# An antibody Fv against a Paenisporosarcina GNAT family protein

A lysine near the end of a helix is the landmark of this site on a GNAT family protein from Paenisporosarcina. Around it lie other basic side chains, several glutamates and glycine-containing loops. All structures and binding outcomes described here come from computation, and none has been measured.

Target: MSEDSSRVDLIICLQENDQPIGDIAMLDIDHKNRNSAVRVSIFNREFWGKGYGTEAMSLLLEFGFEILNLHRIGLNVYSYNTRGKKSYEKLGFKQEGIVRDEIFYNGQYYDSILMGVLKDEFNQN

Starting Fv: VH: QVQLQQSGAEVKKPGESLKISCEASGYSFRFLAIGWVRQMPGKGLEWMGIIYFASSVTRYSPPFQGQVTITADRSITTAYLEWSSLKASDTAMYYCARDKDPYDADYLGPWGQGTLVTVSS VL: DIQMTQSPDSLAVSLGERATINCESSQTIYDSQLGKNALAWYQQKPGQPPKLLISWASTRVSGVPDRFSGSGSGTSFTLTISSLQAEDVAVYYCQQFYSDLLTFGQGTRLEIK

Numbering runs sequentially along each chain. Binder residues are labelled heavy or light, and unlabelled residues, such as the landmark K90, belong to the target. Each step is compared with the current lead, initially the starting Fv.

## The charged faces around E62, R83 and K90

Step 1 swaps heavy R30K and light L34E. The arginine lies against L59 and pairs with E62, while the leucine rests on W48, G49 and R83. Predicted binding is greatly reduced, and the complex cannot be placed reliably. Lysine keeps the charge but loses the broad guanidinium group, and glutamate removes a nonpolar contact; either could matter.

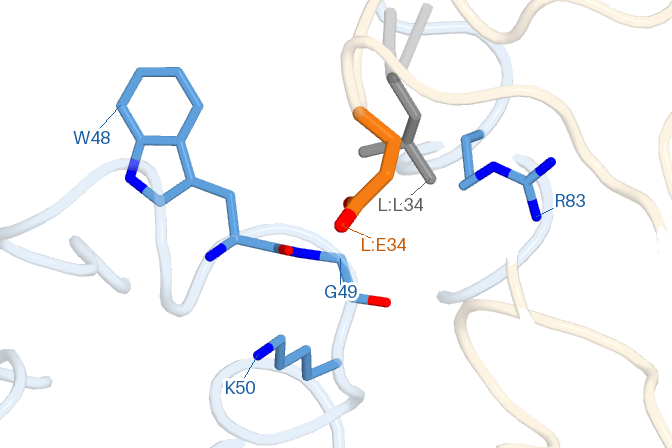
Light L34E beside W48, G49 and R83, with the old side chain gray, the new one orange and target residues blue. Only one of the repeated predictions is pictured each time, with dashes for its possible hydrogen bonds; the discussion ignores those that don't recur across predictions.

Step 2 combines heavy Y52E and heavy D104Q. The tyrosine packs against K90; the aspartate forms a salt bridge with R83 and hydrogen-bonds to the G51 backbone. The variant is a far poorer predicted binder, with no dependable pose. Losing the ring beside K90 or the charge beside R83 may be responsible.

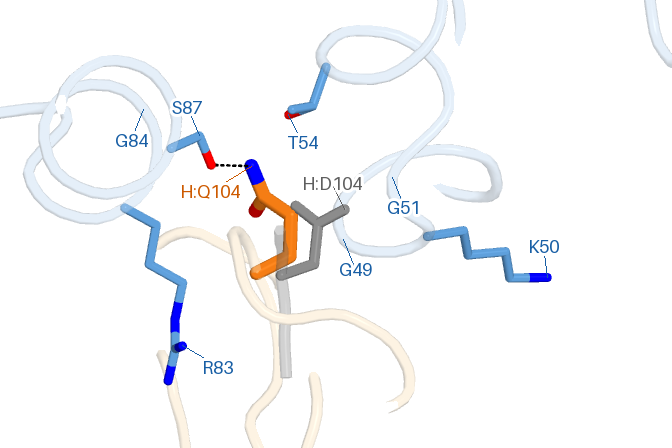
Heavy D104Q among G49, G51, R83 and S87.

Step 3 introduces heavy F31P, S55R and D101R with light L34F. The old residues touch E55, the K90 backbone and L91, K50, and the W48 patch, respectively. These swaps are predicted to impair binding severely, and the pose is uncertain. Added positive charge near the target's lysines is one possible cause.

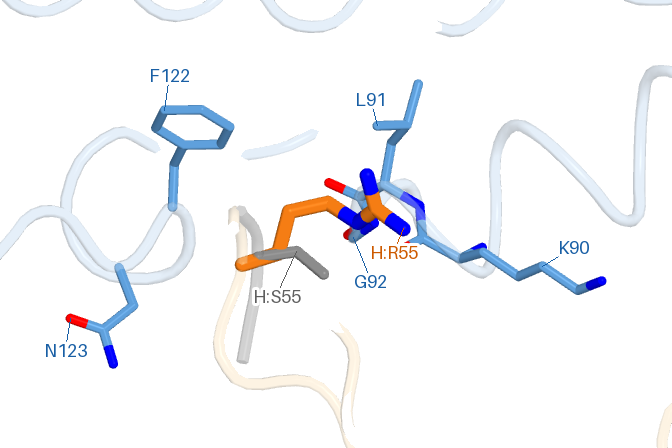
Heavy S55R near K90, L91 and F122, with the variant laid onto the earlier pose.

Step 4 tries heavy F31Y, S55D and V57D with light L34V. Heavy V57 only grazes E89, K90 and G92, and the others contact E55, K90 and L91, and the W48 patch as before. The design ranks far worse, without a trustworthy pose. Aspartates may sit poorly by backbone carbonyls, and valine may reach less far than leucine.

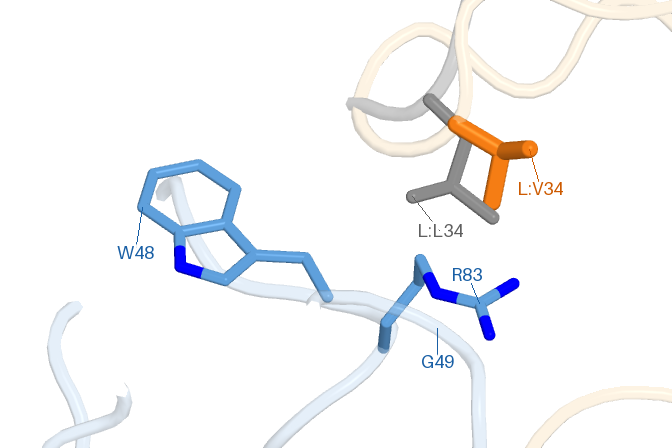
Light L34V near W48, G49 and R83, with the variant superposed on the earlier pose.

Step 5 makes heavy S55D, R59E, P102G and D104Y. The serine and the proline's backbone hydrogen-bond to K90, the arginine brushes E89 and K90, and the aspartate pairs with R83. A much weaker binder is expected, and no clear pose emerges. Glycine could loosen CDR-H3 while tyrosine removes its salt bridge to R83, though no swap is isolated.

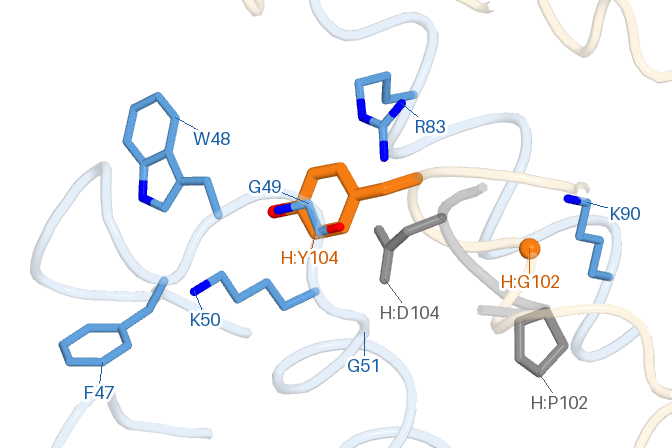
Heavy D104Y and P102G near G49, R83 and K90, with the variant overlaid on the earlier pose.

## CDR-H2 and the ends of the site

Step 6 pairs heavy S55T, at the K90 backbone and L91, with light D31E, whose aspartate forms a salt bridge with R83. Predicted binding is sharply reduced, leaving the pose unresolved. Each swap adds just one carbon, which suggests that at least one position has a tight geometric fit.

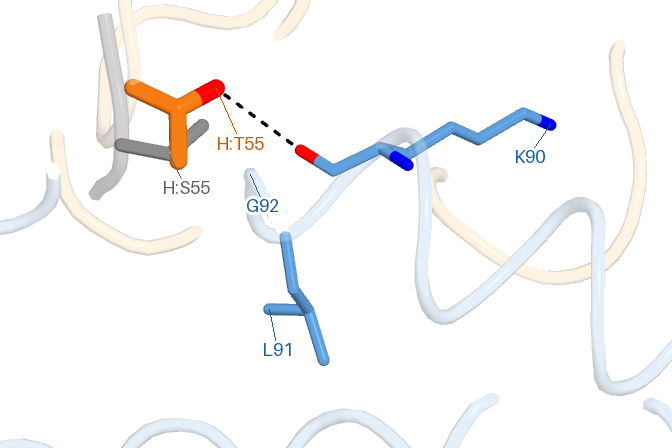
Heavy S55T beside K90, L91 and G92.

Step 7 tests heavy A54G and V57T. The alanine lightly touches S58, F122 and N123, and the valine skims E89, K90 and G92. The variant ranks worse and has no reliable pose. Such faint contacts do not explain the loss, although glycine might make CDR-H2 too flexible.

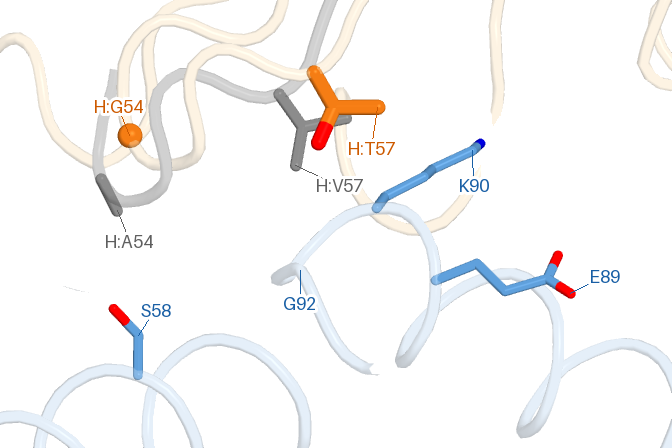
Heavy V57T and A54G near S58, E89, K90 and G92.

Step 8 brings heavy F31R and light D100L. The phenylalanine lies against E55, and the aspartate sits close to the like charge of E89. Predicted binding is improved, and this design becomes the current lead. Heavy R31 forms a salt bridge with E55, while light L100 packs along K86, E89 and K90. Better charge matching at both positions probably helps, though their shares are unknown.

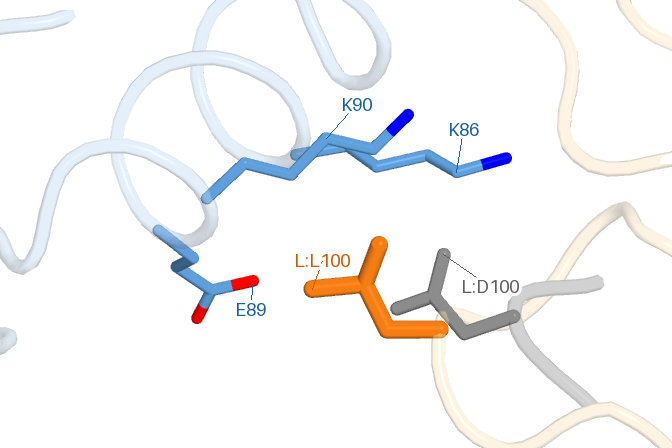
Light D100L beside K86, E89 and K90.

## CDR-H3 and neighbouring loops

Step 9 swaps heavy V57T, marginally in contact with E89 through G92, and heavy D104E, which touches G49 and pairs with R83. Predicted binding is essentially unchanged, so neither swap is kept. The threonine hydrogen-bonds to the G92 backbone, and the glutamate retains the salt bridge while adding a backbone hydrogen bond to R83. Both appear tolerated, which casts suspicion on heavy A54G in step 7.

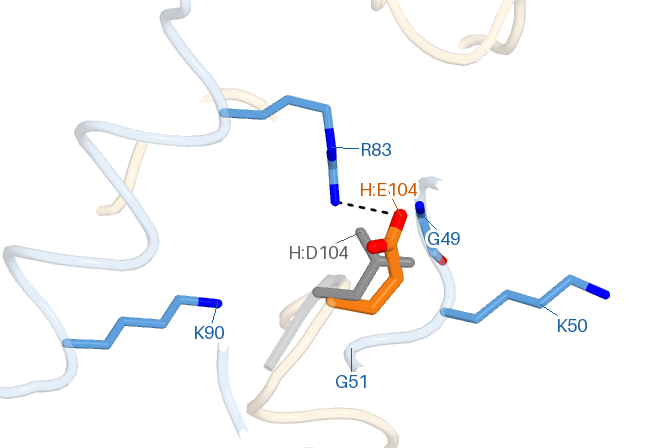
Heavy D104E near G49, G51 and R83.

Step 10 combines heavy R31E, S56A and Y103H with light L34N. In order, the old residues contact E55; N123 and N125; G51, T54 and E55; and G49 and R83. The result is a far poorer predicted binder whose placement is uncertain. A carboxylate facing E55 is likely repelled, and histidine and asparagine offer less nonpolar surface.

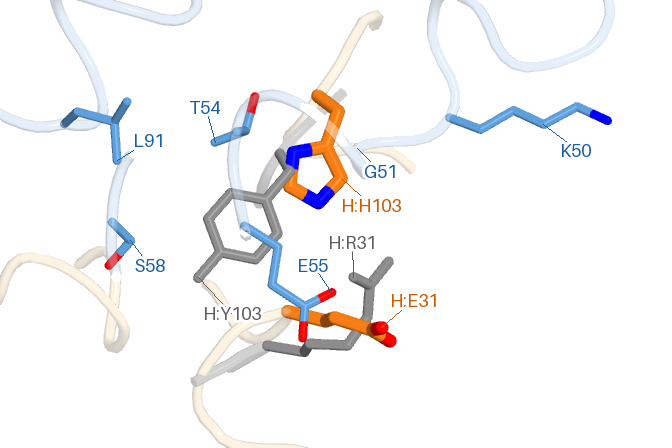
Heavy Y103H and R31E near G51, T54 and E55.

Step 11 makes heavy S56G, D104E and D106E with light Y98Q. The serine hydrogen-bonds to N125, the aspartates pair with R83 and K90 respectively, and the tyrosine barely reaches K86. The swaps are predicted to improve binding, and all enter the current lead. Heavy E106 now bridges both R83 and K90, while heavy E104 trades its salt bridge for a backbone hydrogen bond to R83. Light Q98 bonds to K86 through its backbone, and heavy G56 makes little contact. The longer reach of heavy E106 plausibly contributes.

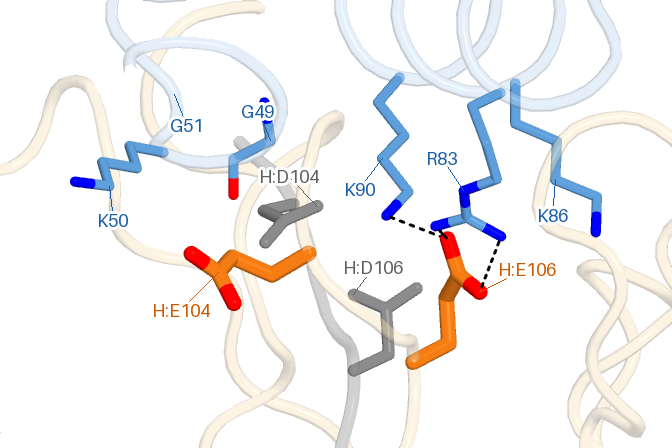
Heavy D104E and D106E near G49, R83, K86 and K90.

Step 12 revisits heavy V57T, still grazing E89 through G92, alongside heavy D101E, which skims K50, G51 and K90. A stronger binder is expected, and both swaps are carried forward. The threonine packs on G92 and bonds to its backbone, heavy E101 has no steady target contact, and the heavy A105 backbone gains a hydrogen bond to K90. Since step 9 included the same threonine without a gain, the benefit may depend on the altered CDR-H3.

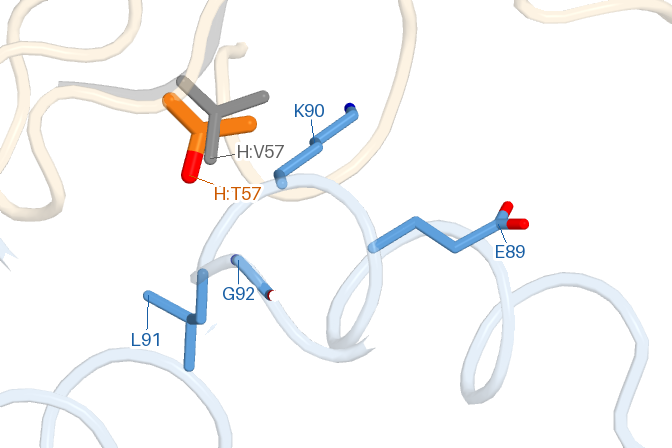
Heavy V57T beside K90, L91 and G92.

## CDR-L1 and the heavy-chain contacts along the helices

Step 13 introduces light Q33I and L100D. The glutamine hydrogen-bonds to N81 and the backbones of T82 and R83; the leucine rests on K86 and E89. The design ranks far worse. The pose shifts, with light I33 contacting R45, W48, Y80 and N81, and light D100 pairing with K86. Heavy S55 loses F122 and N123, and heavy R74 loses its salt bridge with E62. Removing the glutamine's amide may have released an anchor.

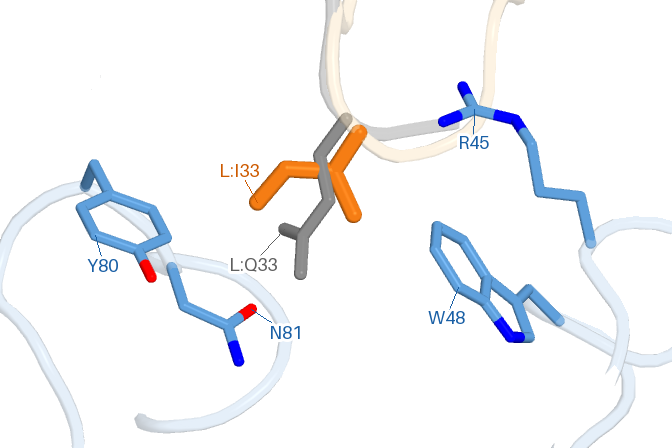
Light Q33I near R45, W48, Y80 and N81, with the old binder laid onto the new pose.

Step 14 tries heavy S55Q and E104Q with light Q33L and L34W. The serine contacts K90, L91, F122 and N123, the glutamate spans G49 to G51 and R83, and both light residues touch R83. Predicted binding is greatly reduced. Heavy Q55 bonds to S58 instead of K90, heavy Q104 loses its charge and its G51 bond, and light L33 merely packs on N81. Light W34 adds contact with G49, which apparently cannot offset the lost polar interactions.

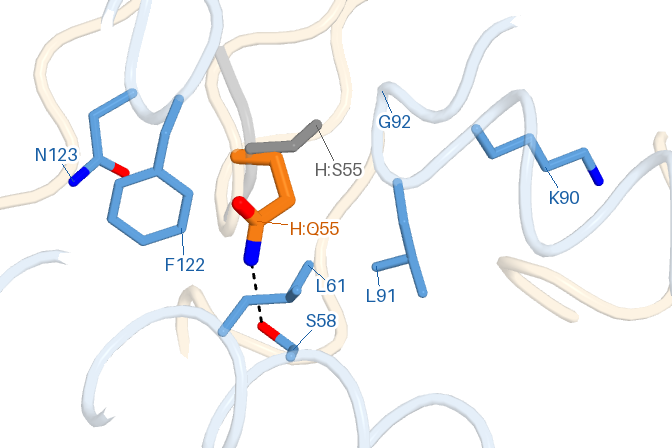
Heavy S55Q among S58, K90, L91, F122 and N123.

Step 15 swaps heavy Y103W and light Y30L. The heavy tyrosine packs on T54 and bonds to S87 through its backbone; the light one has no steady target contact. This better predicted binder becomes the current lead. Heavy W103 keeps the S87 bond and covers G51, T54, K90 and L91, while heavy D99 gains a salt bridge with K90. The larger ring probably fills the space better, although light L30, still without steady contact, could act indirectly.

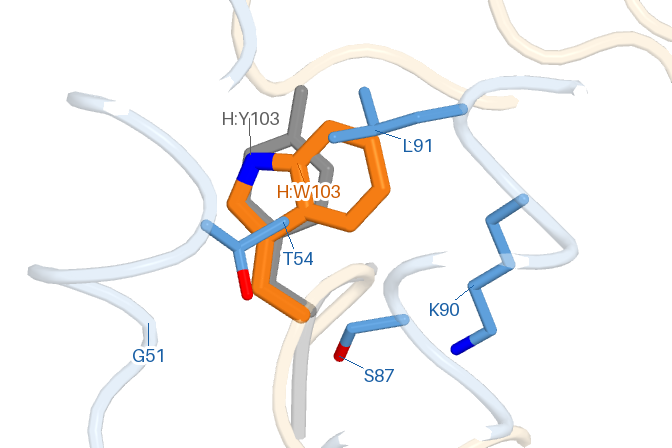
Heavy Y103W among G51, T54, S87, K90 and L91.

Step 16 pairs heavy R31Y, whose arginine engages E55 and the K50 backbone, with light Q33E, at the hydrogen bonds to N81, T82 and R83. The variant is expected to be a much weaker binder. Heavy Y31 hydrogen-bonds to E55 but cannot form a salt bridge, and light E33 scarcely touches the target. Glutamate lacks the amide's hydrogen-bond donor, which may explain why similar shape is insufficient.

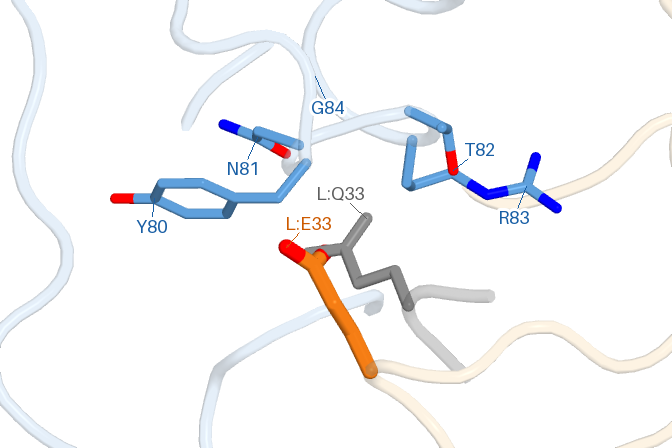
Light Q33E near Y80, N81, T82 and R83.

## What the site asks of a binder

The best design is that of step 15, a far better predicted binder than the start, with a confidently modelled interface.

Final Fv: VH: QVQLQQSGAEVKKPGESLKISCEASGYSFRRLAIGWVRQMPGKGLEWMGIIYFASGTTRYSPPFQGQVTITADRSITTAYLEWSSLKASDTAMYYCARDKEPWEAEYLGPWGQGTLVTVSS VL: DIQMTQSPDSLAVSLGERATINCESSQTILDSQLGKNALAWYQQKPGQPPKLLISWASTRVSGVPDRFSGSGSGTSFTLTISSLQAEDVAVYYCQQFQSLLLTFGQGTRLEIK

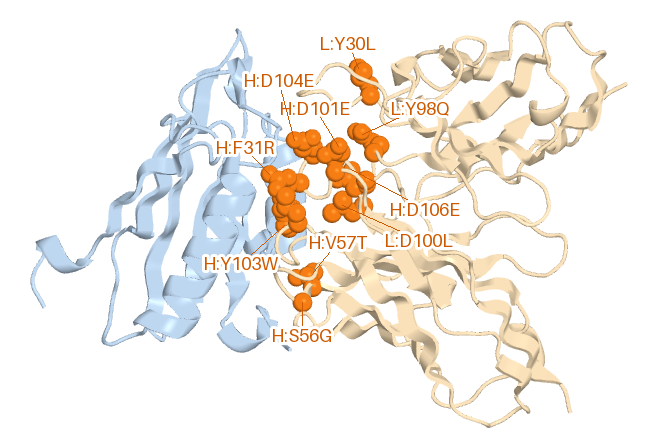
The final complex, with the target pale blue, the binder pale orange and side chains that differ from the start as orange spheres.

The predictions favor surrounding K90 with acids at heavy 99 and 106, aromatic rings at heavy 52 and 103, and hydrogen bonds from CDR-H2 and the CDR-H3 backbone. Glutamate at heavy 106 also reaches R83, and tryptophan at heavy 103 covers T54 and L91. The acidic face prefers arginines, with heavy 31 at E55 and heavy 30 and 74 at E62. Leucine suits light 100 beside E89, and threonine at heavy 57 fits the G92 backbone.

The predictions also favor keeping serine at heavy 55, an acid at heavy 104, glutamine at light 33 and leucine at light 34. Every design departing from these ranks far worse, though always with other swaps present. The features to avoid are acids facing E55 or E89, larger side chains at heavy 55, and nonpolar replacements for the glutamine that holds N81, T82 and R83.